A largely hydrophobic patch with charged edges poses a double problem: a partner must fit its nonpolar surface while accommodating polar groups that would otherwise face water. The site studied here had that character. It lay on a response regulator receiver domain-containing protein from Sphingomonadaceae, and the partner was a 91-residue minibinder. All structures were computer models, and all effects on binding were predicted from those models rather than measured.

Target sequence: MNRTSPPYPCVAIVDDEECVRTALAGLLRSVDVHSDLFESGLRLLEHDLSHFTLVLSDIQMPGLSGIELLDRIHSIAPDLPVALMTAFPDAEWRQRALEKGAYRFLAKPLDADAVIAMIEGLLGGAGQA

Starting binder sequence: SLAELEASMTREEKKEFIKELIEEAREEVEEFLDERGASEELREMMLEMFDEASEGYVNAGKRLTFVRGALRLNIAQVKREYEREVRRRRQ

Modelled complex:
């Protein structure tokens, strides 16, 4: 516990599609993982990033793209993992994401097992009682 | 609750329940596609996508809450992919 109120792990979910955002939150909840939902990267950036263990963001979003969000997050909180999701997983997008330090590059449609395995791997390595 | 129900199930009862969850989720996708007037081609594509993402859960040994969450995600992604494909074809 964080002395008296531990920061239990929280995943920031950034996706401009409400139905996908809420479905991901439900999936995470099914394995007792807390999440906060953001319709855009700009909304996420209004918050204290120290609350999050992982950012899971779509790449193709109006306004601030997921690649731009990754850059912004790492300028503020360089150790915060950012996983990027895309329906367009070509080699160029993947290379750009990895060069900018993305934790994972996930092709849509997302595999629920892969998403949860990724998150549990982070929580198992970072979390402690 | 689903967790309480699962605790009272045999392994075979759980598999049958998961088959029912998949069927219900698939019906939701079918209803969505019917409501949208999907062509036979797009209907087949979307249902195949759903089936490929979902078929493995019958024997995967996952908790029922996880399977339900995974199926909800599969539904959402199929619906999004349908809308994207329709938009692309209009261009």
């Amino acid at each position: 516990m964080n002395r008296t109120s531990p920061p239990y792990p929280c995943v920031a979910i950034v996706d401009d599609e409400e139905c996908v955002r809420t479905a991901l939150a439900g999936l995470l909840r099914s394995v007792d993982v807390h999440s906060d939902l953001f319709e855009s990267g700009l909304r996420l950036l209004e918050h204290d990033l120290s609350h999050f263990t992982l950012v899971l963001s779509d790449i193709q979003m109006p306004g601030l793209s997921g690649i731009e969000l990754l850059d912004r997050i790492h300028s503020i909180a360089p150790d915060l993992p950012v996983a990027l999701m895309t329906a367009f997983p070509d080699a160029e997008w993947r290379q750009r994401a990895l060069e900018k330090g993305a934790y994972r590059f996930l092709a849509k449609p997302l595999d629920a097992d892969a998403v949860i395995a990724m998150i549990e791997g982070l929580l198992g390595g970072a979390g402690q009682a | 609750s689903l967790a309480e129900l699962e605790a009272s199930m045999t392994r075979e009862e759980k598999k049958e329940f998961i088959k029912e969850l998949i069927e219900e989720a698939r019906e939701e996708v079918e209803e969505f596609l019917d409501e949208r007037g999907a062509s036979e081609e797009l209907r087949e594509m979307m249902l195949e996508m759903f089936d490929e993402a979902s078929e493995g859960y019958v024997n995967a040994g996952k908790r029922l809450t996880f399977v339900r969450g995974a199926l909800r995600l599969n539904i959402a992604q199929v619906k999004r992919e349908y809308e994207r494909e329709v938009r692309r074809r209009r261009q």

In the starting model, the binder's fourth helix lay across the site, with Phe66 and Leu73 on the hydrophobic patch, Gln77 against the target's Pro109 and Leu110, and Arg80 in an acidic cluster. The binder's loop residues Tyr57 and Lys62 reached the target's Asp113. Each trial made its swaps in the incumbent, the best design up to that point.

## Trial 1: Gly69Asn

With Gly69Asn, predicted binding went down. Gly69, in the fourth helix, had only grazed the target's Leu27, whereas asparagine pressed against Gly26 and Leu27. Meanwhile the binder's Tyr57 lost its hydrogen bond to Asp113, and Arg80 left Val20. A polar amide may have been an awkward wedge in this close, nonpolar space.

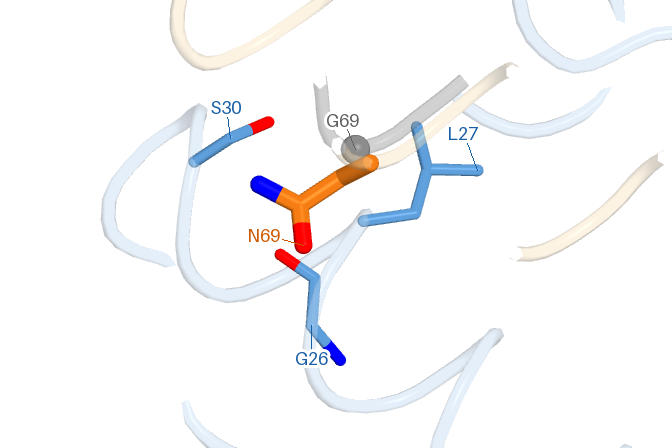
Gly69Asn beside Gly26, Leu27 and Ser30, with the old side chain in gray, the new one in orange and target residues in blue. The close-ups each come from a single predicted structure, whose polar contacts are dashed; the discussion ignores those that don't recur across predictions.

## Trial 2: Leu73Gln and Arg84Glu

Once Leu73Gln and Arg84Glu were in the fourth helix, expected affinity was far lower, and no reliable binding arrangement emerged. Leu73 had nestled against the target's Ala23, Leu24 and Ala112, while Arg84 had merely brushed Phe88. Burying a polar glutamine was the likelier cause, though this trial could not separate the swaps.

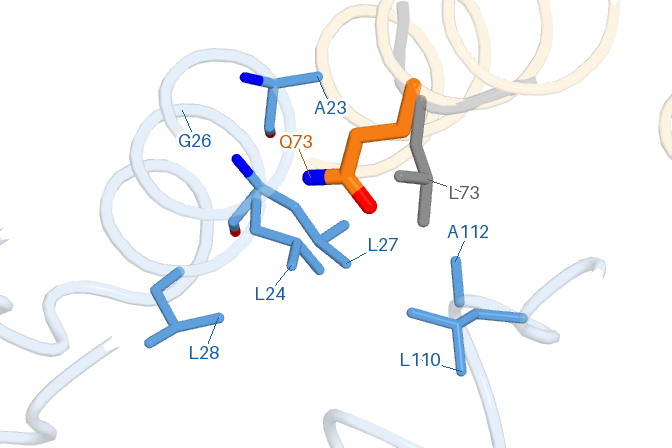
Leu73Gln near the target's Ala23, Leu24, Leu27 and Ala112, in an overlay of the designs.

## Trial 3: Tyr57Asp and Arg84Leu

Tyr57Asp and Arg84Leu left the modelled hold much looser. Aspartate did not keep tyrosine's hydrogen bond to the target's Asp113, and may have been repelled by it. The binder shifted, leaving Leu84 skimming the target's Ser30 and pulling Arg80 away from Asp15, Val20 and Asp58. Neither swap could be blamed individually.

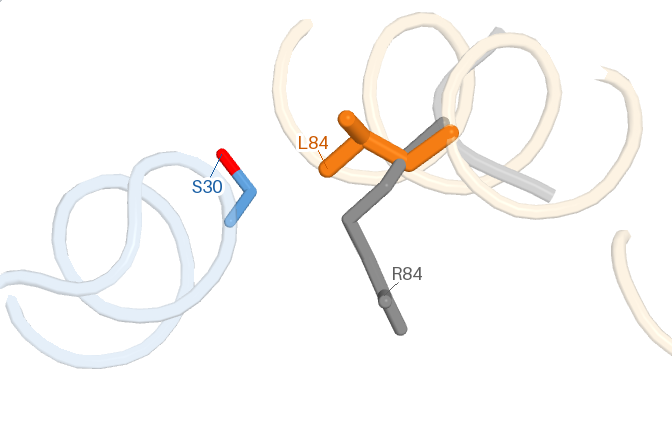
Arg84Leu near the target's Ser30, in an overlay of the designs.

## Trial 4: Leu73Gly and Arg80Trp

With Leu73Gly and Arg80Trp applied, predicted binding was greatly reduced, and the binder found no dependable placement. Glycine removed the side chain that had covered the target's Ala23, Leu24 and Ala112. Tryptophan put a bulky, neutral ring where arginine had formed salt bridges with Asp15, Asp16 and Asp58. Either change could have been costly.

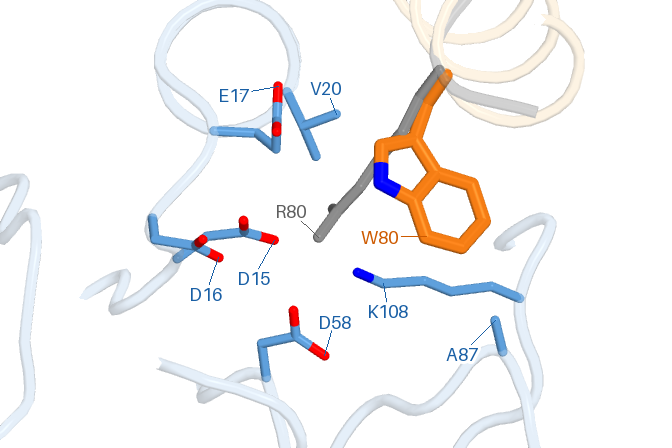
Arg80Trp near the target's Asp15, Asp16, Glu17 and Asp58, in an overlay of the designs.

## Trial 5: Ala53Leu

The Ala53Leu variant was predicted to outperform the incumbent. Alanine, in the third helix, had made no lasting contact, but leucine reached the target's Pro109, whose ring offered a nonpolar surface. The binder's Met49 joined it there, Phe66 gained Val31, and Arg63 formed a salt bridge with Asp32. The broader packing apparently outweighed the loss of Tyr57's hydrogen bond to Asp113, and this variant became the incumbent.

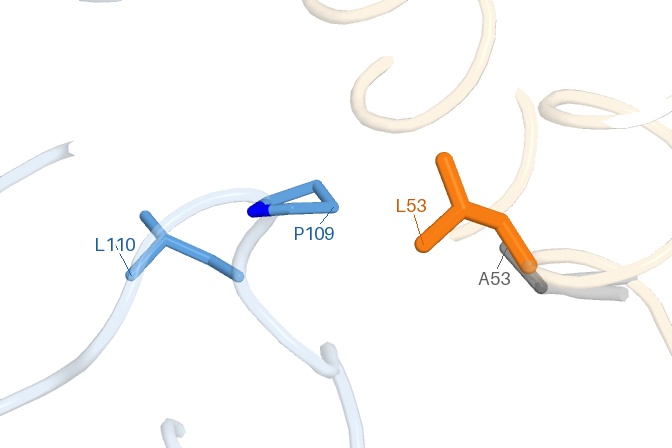
Ala53Leu beside the target's Pro109 and Leu110.

## Trial 6: Ala70Gly

Ala70Gly compromised computed binding. Both residues, in the fourth helix, lay only lightly against the target's Leu27 and Ala112, so local contacts explained little. The binder's Arg84 gained Phe88, but Arg63 lost Asp32 and Phe66 lost Val31. Glycine's flexibility may have unsettled the helix.

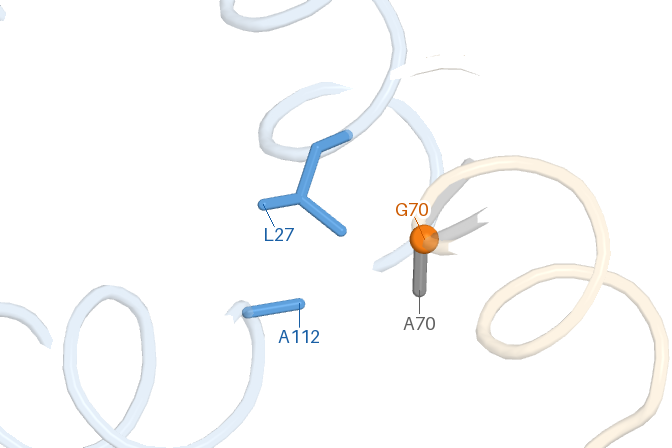
Ala70Gly beside the target's Leu27 and Ala112.

## Trial 7: Lys62Met and Thr65Ile

With Lys62Met and Thr65Ile, predicted binding fell steeply. Lysine had paired with the target's Asp113, and threonine, in the fourth helix, had hydrogen-bonded to the backbone of Ser30. Their nonpolar replacements could maintain neither bond. The binder docked differently, with Met62 against the target's Gly101 and Tyr103 and Ile65 disengaged, suggesting that one or both polar contacts had helped to position it.

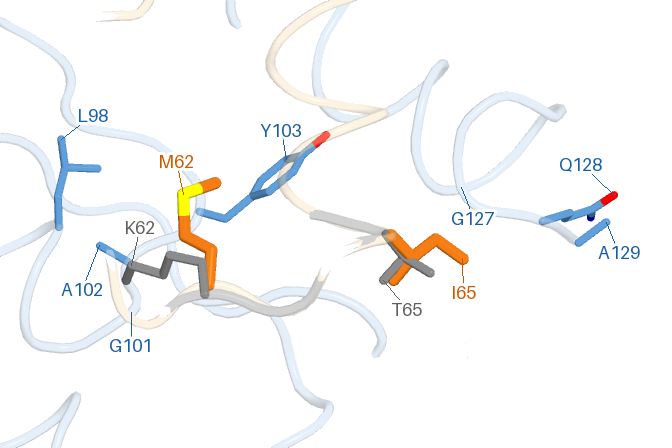
Lys62Met and Thr65Ile with the target's Leu98, Gly101 and Tyr103, in an overlay of the designs.

## Trial 8: Arg84Glu

Once Arg84Glu alone was in the sequence, expected affinity was essentially unchanged, and the incumbent stayed. Neither side chain held a consistent target contact, which probably explained why reversing the charge mattered so little. This strengthened the case against Leu73Gln in trial 2.

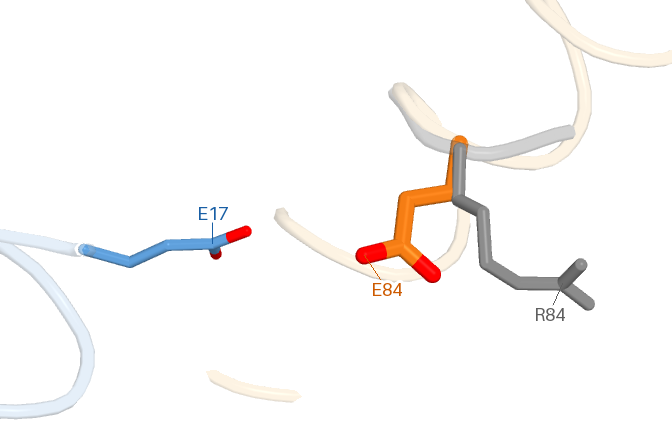
Arg84Glu near the target's Glu17.

## Trial 9: Gln77His

Gln77His left the predicted hold far looser. Glutamine had rested on the target's Pro109 and Leu110 and hydrogen-bonded to the Leu110 backbone. Histidine kept only Pro109, its rigid ring apparently unable to match the amide's geometry. The binder's Met49, Phe66 and Arg80 also lost contact with Pro109, Val31 and Val20, respectively.

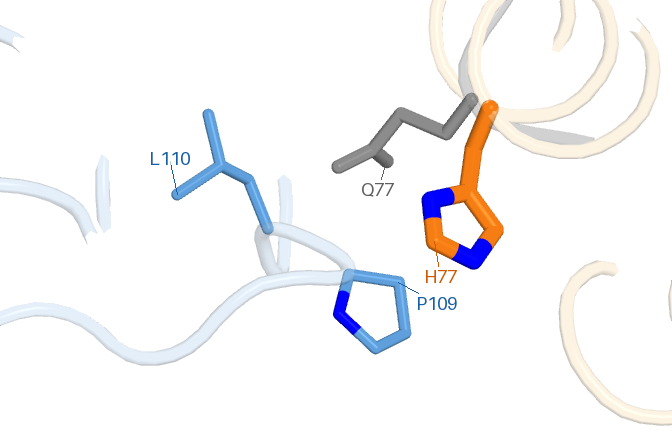
Gln77His beside the target's Pro109 and Leu110.

## Trial 10: Leu53Lys and Leu73Val

With Leu53Lys and Leu73Val applied, modelled binding was sharply reduced. Lysine still lay against the target's Pro109, while the shorter valine kept Ala23 and Leu24 but traded Ala112 for Leu27. The binder's Arg80 gained a salt bridge to Asp16, but Arg63 lost Asp32, Thr65 its bond to Ser30, and Phe66 its contact with Val31. Valine may have seated the helix poorly, although lysine's share was unresolved.

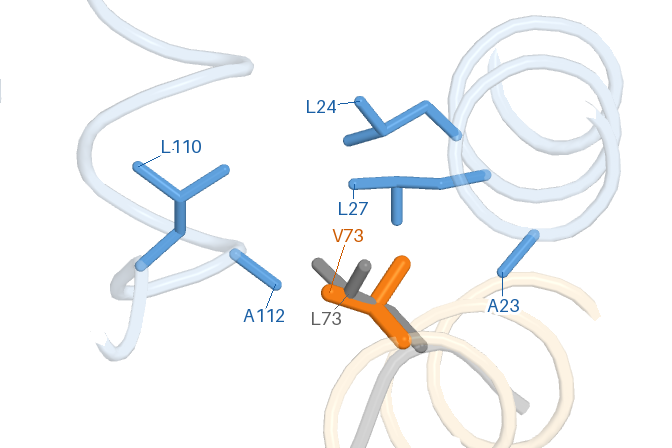
Leu73Val among the target's Ala23, Leu24, Leu27 and Ala112.

## Trial 11: Leu53Ala and Glu83Gly

The variant with Leu53Ala and Glu83Gly performed worse than the incumbent in prediction. Alanine gave up the target's Pro109, and position 83, in the fourth helix, had no stable contact before or after. The binder's Tyr57 regained Asp113, while Arg63 lost Asp32 and Phe66 lost Val31. This largely reversed trial 5, although glycine might have added a cost.

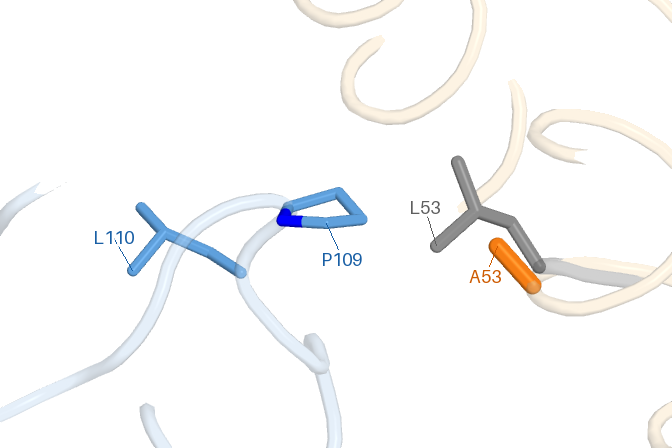
Leu53Ala beside the target's Pro109 and Leu110.

## Trial 12: Leu53Pro and Arg63Pro

Leu53Pro and Arg63Pro severely compromised expected binding. Position 53 no longer reached the target's Pro109, and loop position 63 lost its salt bridge to Asp32. The binder's Met49 also left Pro109, and Phe66 left Val31. Proline restricts the backbone and lacks an amide hydrogen, so it may have distorted the third helix, the loop or both.

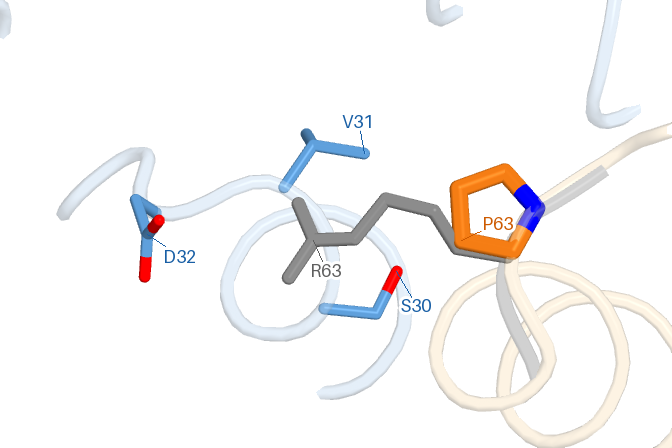
Arg63Pro near the target's Ser30, Val31 and Asp32.

## Trial 13: Phe66Tyr and Ala70Glu

With Phe66Tyr and Ala70Glu, predicted binding dropped sharply, and no trustworthy complex was obtained. Phe66 had been surrounded by the target's Leu27, Val31, Ala112, Asp113 and Ile116, with Ala70 just beside Leu27 and Ala112. Adding a hydroxyl and a carboxylate to this mostly nonpolar region probably exacted a price in lost hydration, though their separate effects were unknown.

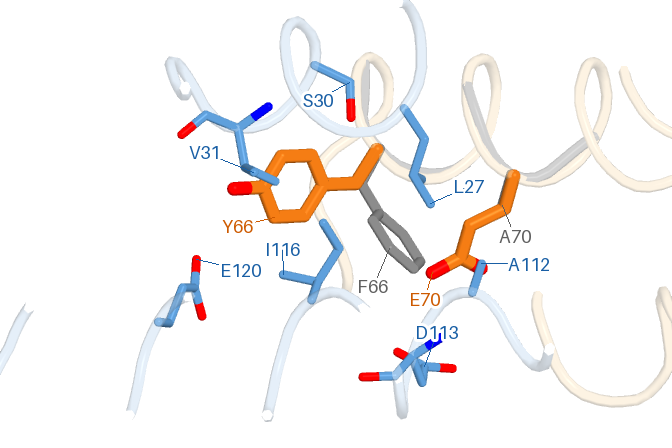
Phe66Tyr and Ala70Glu near the target's Leu27, Val31, Ala112 and Ile116, in an overlay of the designs.

## Trial 14: Leu53Tyr

Once Leu53Tyr was in place, computed affinity was lower. Tyrosine kept leucine's contact with the target's Pro109, hydrogen-bonded to its backbone and reached Asp111, and the binder's Tyr57 regained Asp113. Yet Arg63 lost Asp32 and Phe66 lost Val31. The larger ring seemed to gain local contacts at the expense of fit elsewhere.

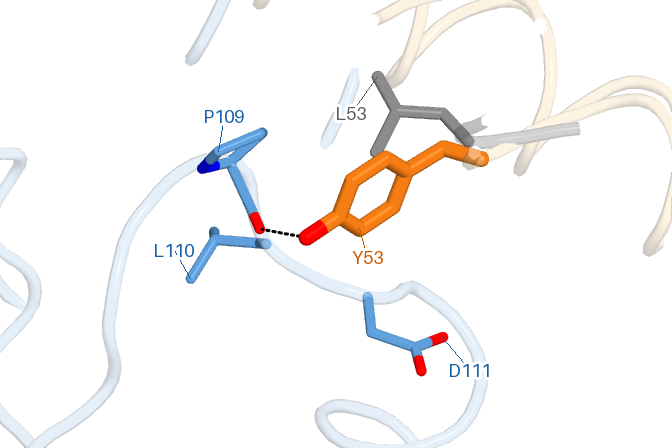
Leu53Tyr beside the target's Pro109, Leu110 and Asp111.

## Trial 15: Gln77Ala

Gln77Ala left the modelled hold much looser. Without the amide, the hydrogen bond to the target's Leu110 backbone vanished, and the binder adopted another orientation, with Ala77 against Leu27. Together with trial 9, this suggested that glutamine held the helix in register.

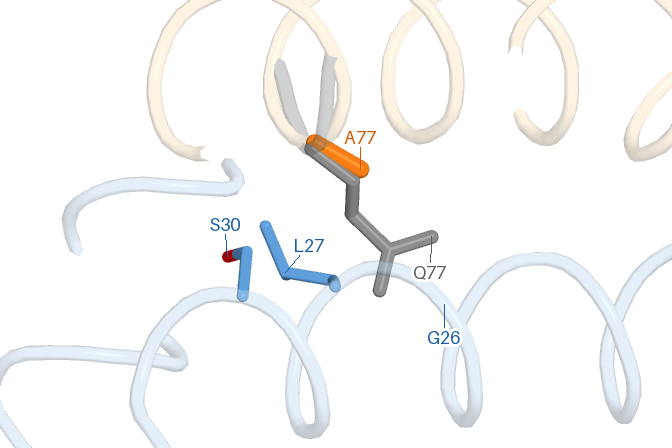
Gln77Ala near the target's Gly26, Leu27 and Ser30, in an overlay of the designs.

## Trial 16: Leu73Ile

With Leu73Ile applied, predicted binding was greatly reduced, and the binder could not be placed with confidence. Isoleucine matches leucine in size and is similarly hydrophobic, but branches nearer the backbone. The surface formed by the target's Ala23, Leu24 and Ala112 therefore appeared to select for shape, consistent with the earlier glutamine, glycine and valine variants.

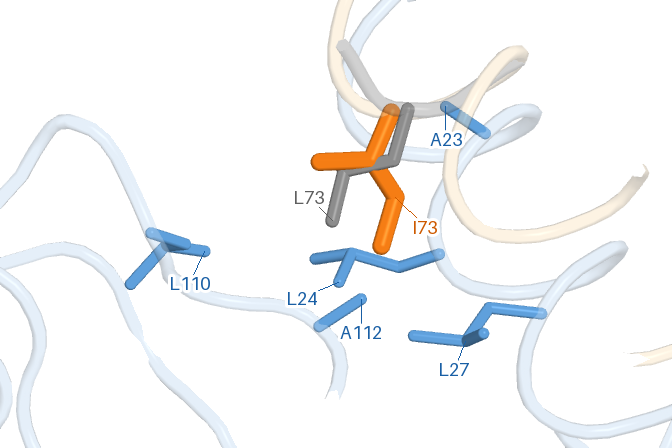
Leu73Ile near the target's Ala23, Leu24, Leu27 and Ala112.

## Trial 17: Arg63Gln

The Arg63Gln variant was predicted to perform on par with the incumbent, which was retained. Glutamine gave up the salt bridge to the target's Asp32 and only brushed Ser30. That ion pair apparently contributed little, so its loss alone was unlikely to explain earlier declines.

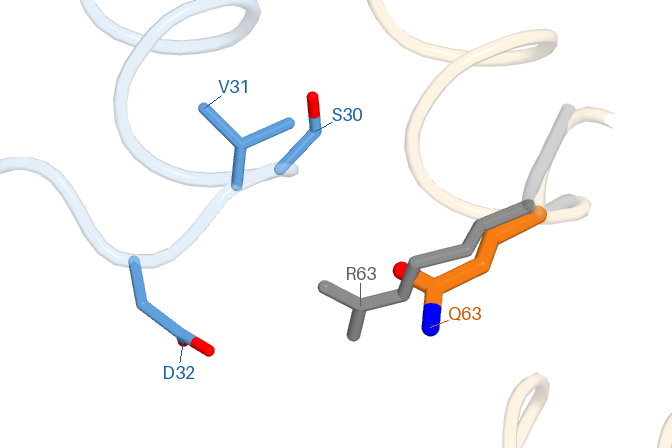
Arg63Gln near the target's Ser30, Val31 and Asp32.

## Trial 18: Leu53Tyr and Arg63Gln

Together, Leu53Tyr and Arg63Gln compromised expected binding. Tyrosine stayed on the target's Pro109, and glutamine made no lasting contact. The binder's Tyr57 recovered Asp113, but Phe66 lost Val31 and Leu73 lost Ala23. Given trials 14 and 17, tyrosine was the probable cause.

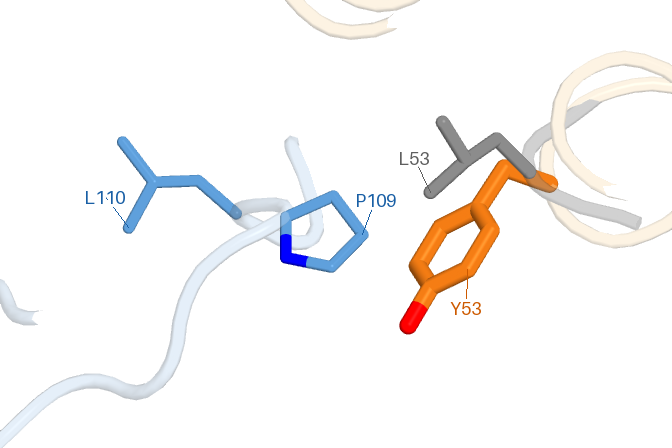
Leu53Tyr beside the target's Pro109 and Leu110.

## Trial 19: Lys62Tyr and Arg80Ser

With Lys62Tyr and Arg80Ser, predicted binding went up. Tyrosine replaced lysine's salt bridge to the target's Asp113 with a hydrogen bond and ring packing. Serine surrendered arginine's bridges to Asp15 and Asp58 and its contact with Val20, but hydrogen-bonded to Glu17 and removed a positive charge from beside the target's Lys108.

The binder's Arg63 lost Asp32, while Arg84 now paired with Glu17 and lay against Ala87 and Phe88, perhaps because serine had made room. Neither swap was tested alone, so the credit belonged to the pair, and both were carried forward.

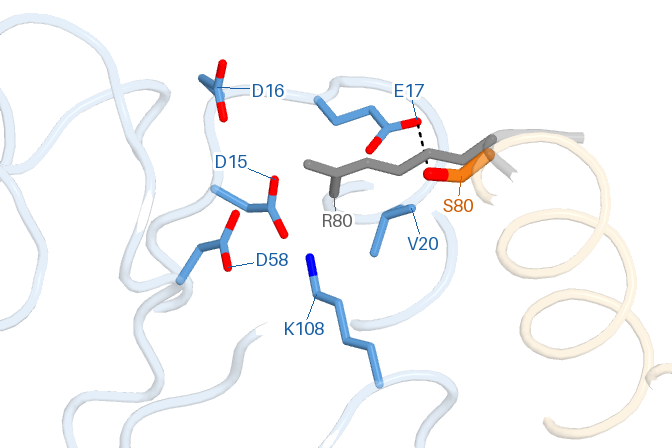
Arg80Ser among the target's Asp15, Asp16, Glu17, Val20, Asp58 and Lys108.

## What the predictions favored

The best design overall carried Ala53Leu, Lys62Tyr and Arg80Ser. Its interface was modelled with confidence, and its predicted binding was far better than that of the starting design.

Final binder sequence: SLAELEASMTREEKKEFIKELIEEAREEVEEFLDERGASEELREMMLEMFDELSEGYVNAGYRLTFVRGALRLNIAQVKSEYEREVRRRRQ

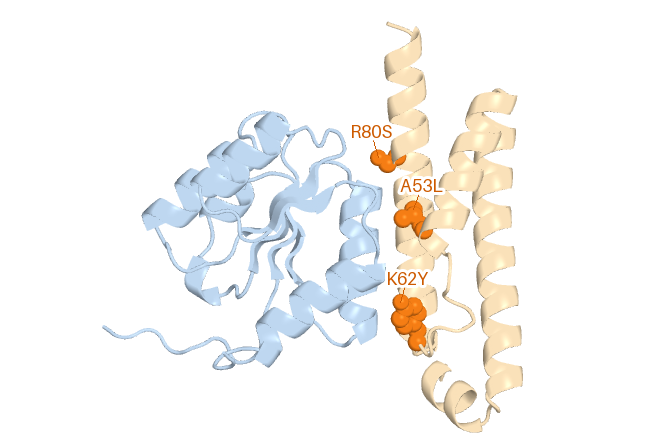
The final complex, with the target in pale blue, the binder in pale orange and the side chains that differ from the start as orange spheres.

The predictions favored a closely fitted nonpolar center on the binder's fourth helix: phenylalanine at 66 against the target's Leu27, Val31, Ala112 and Ile116, and leucine at 73 against Ala23, Leu24 and Ala112. Between them, they preferred glycine to asparagine at 69 and alanine to glycine at 70. On the third helix, leucine at 53 joined Met49 in covering the target's Pro109, where alanine seemed too small and tyrosine too bulky.

Around that center, the models favored well-placed polar groups, above all the binder's Gln77 bonding to the Leu110 backbone. The best design also kept Thr65 on the Ser30 backbone, set Tyr62 against Asp113, and met Glu17 with Ser80 and Arg84, though these were supported only in combination. Salt bridges from binder positions 62, 63 and 80 were not essential. The predictions argued against polar or charged groups in the hydrophobic center, even conservative swaps at 73, loss of the amide at 77, and proline at 53 and 63 together.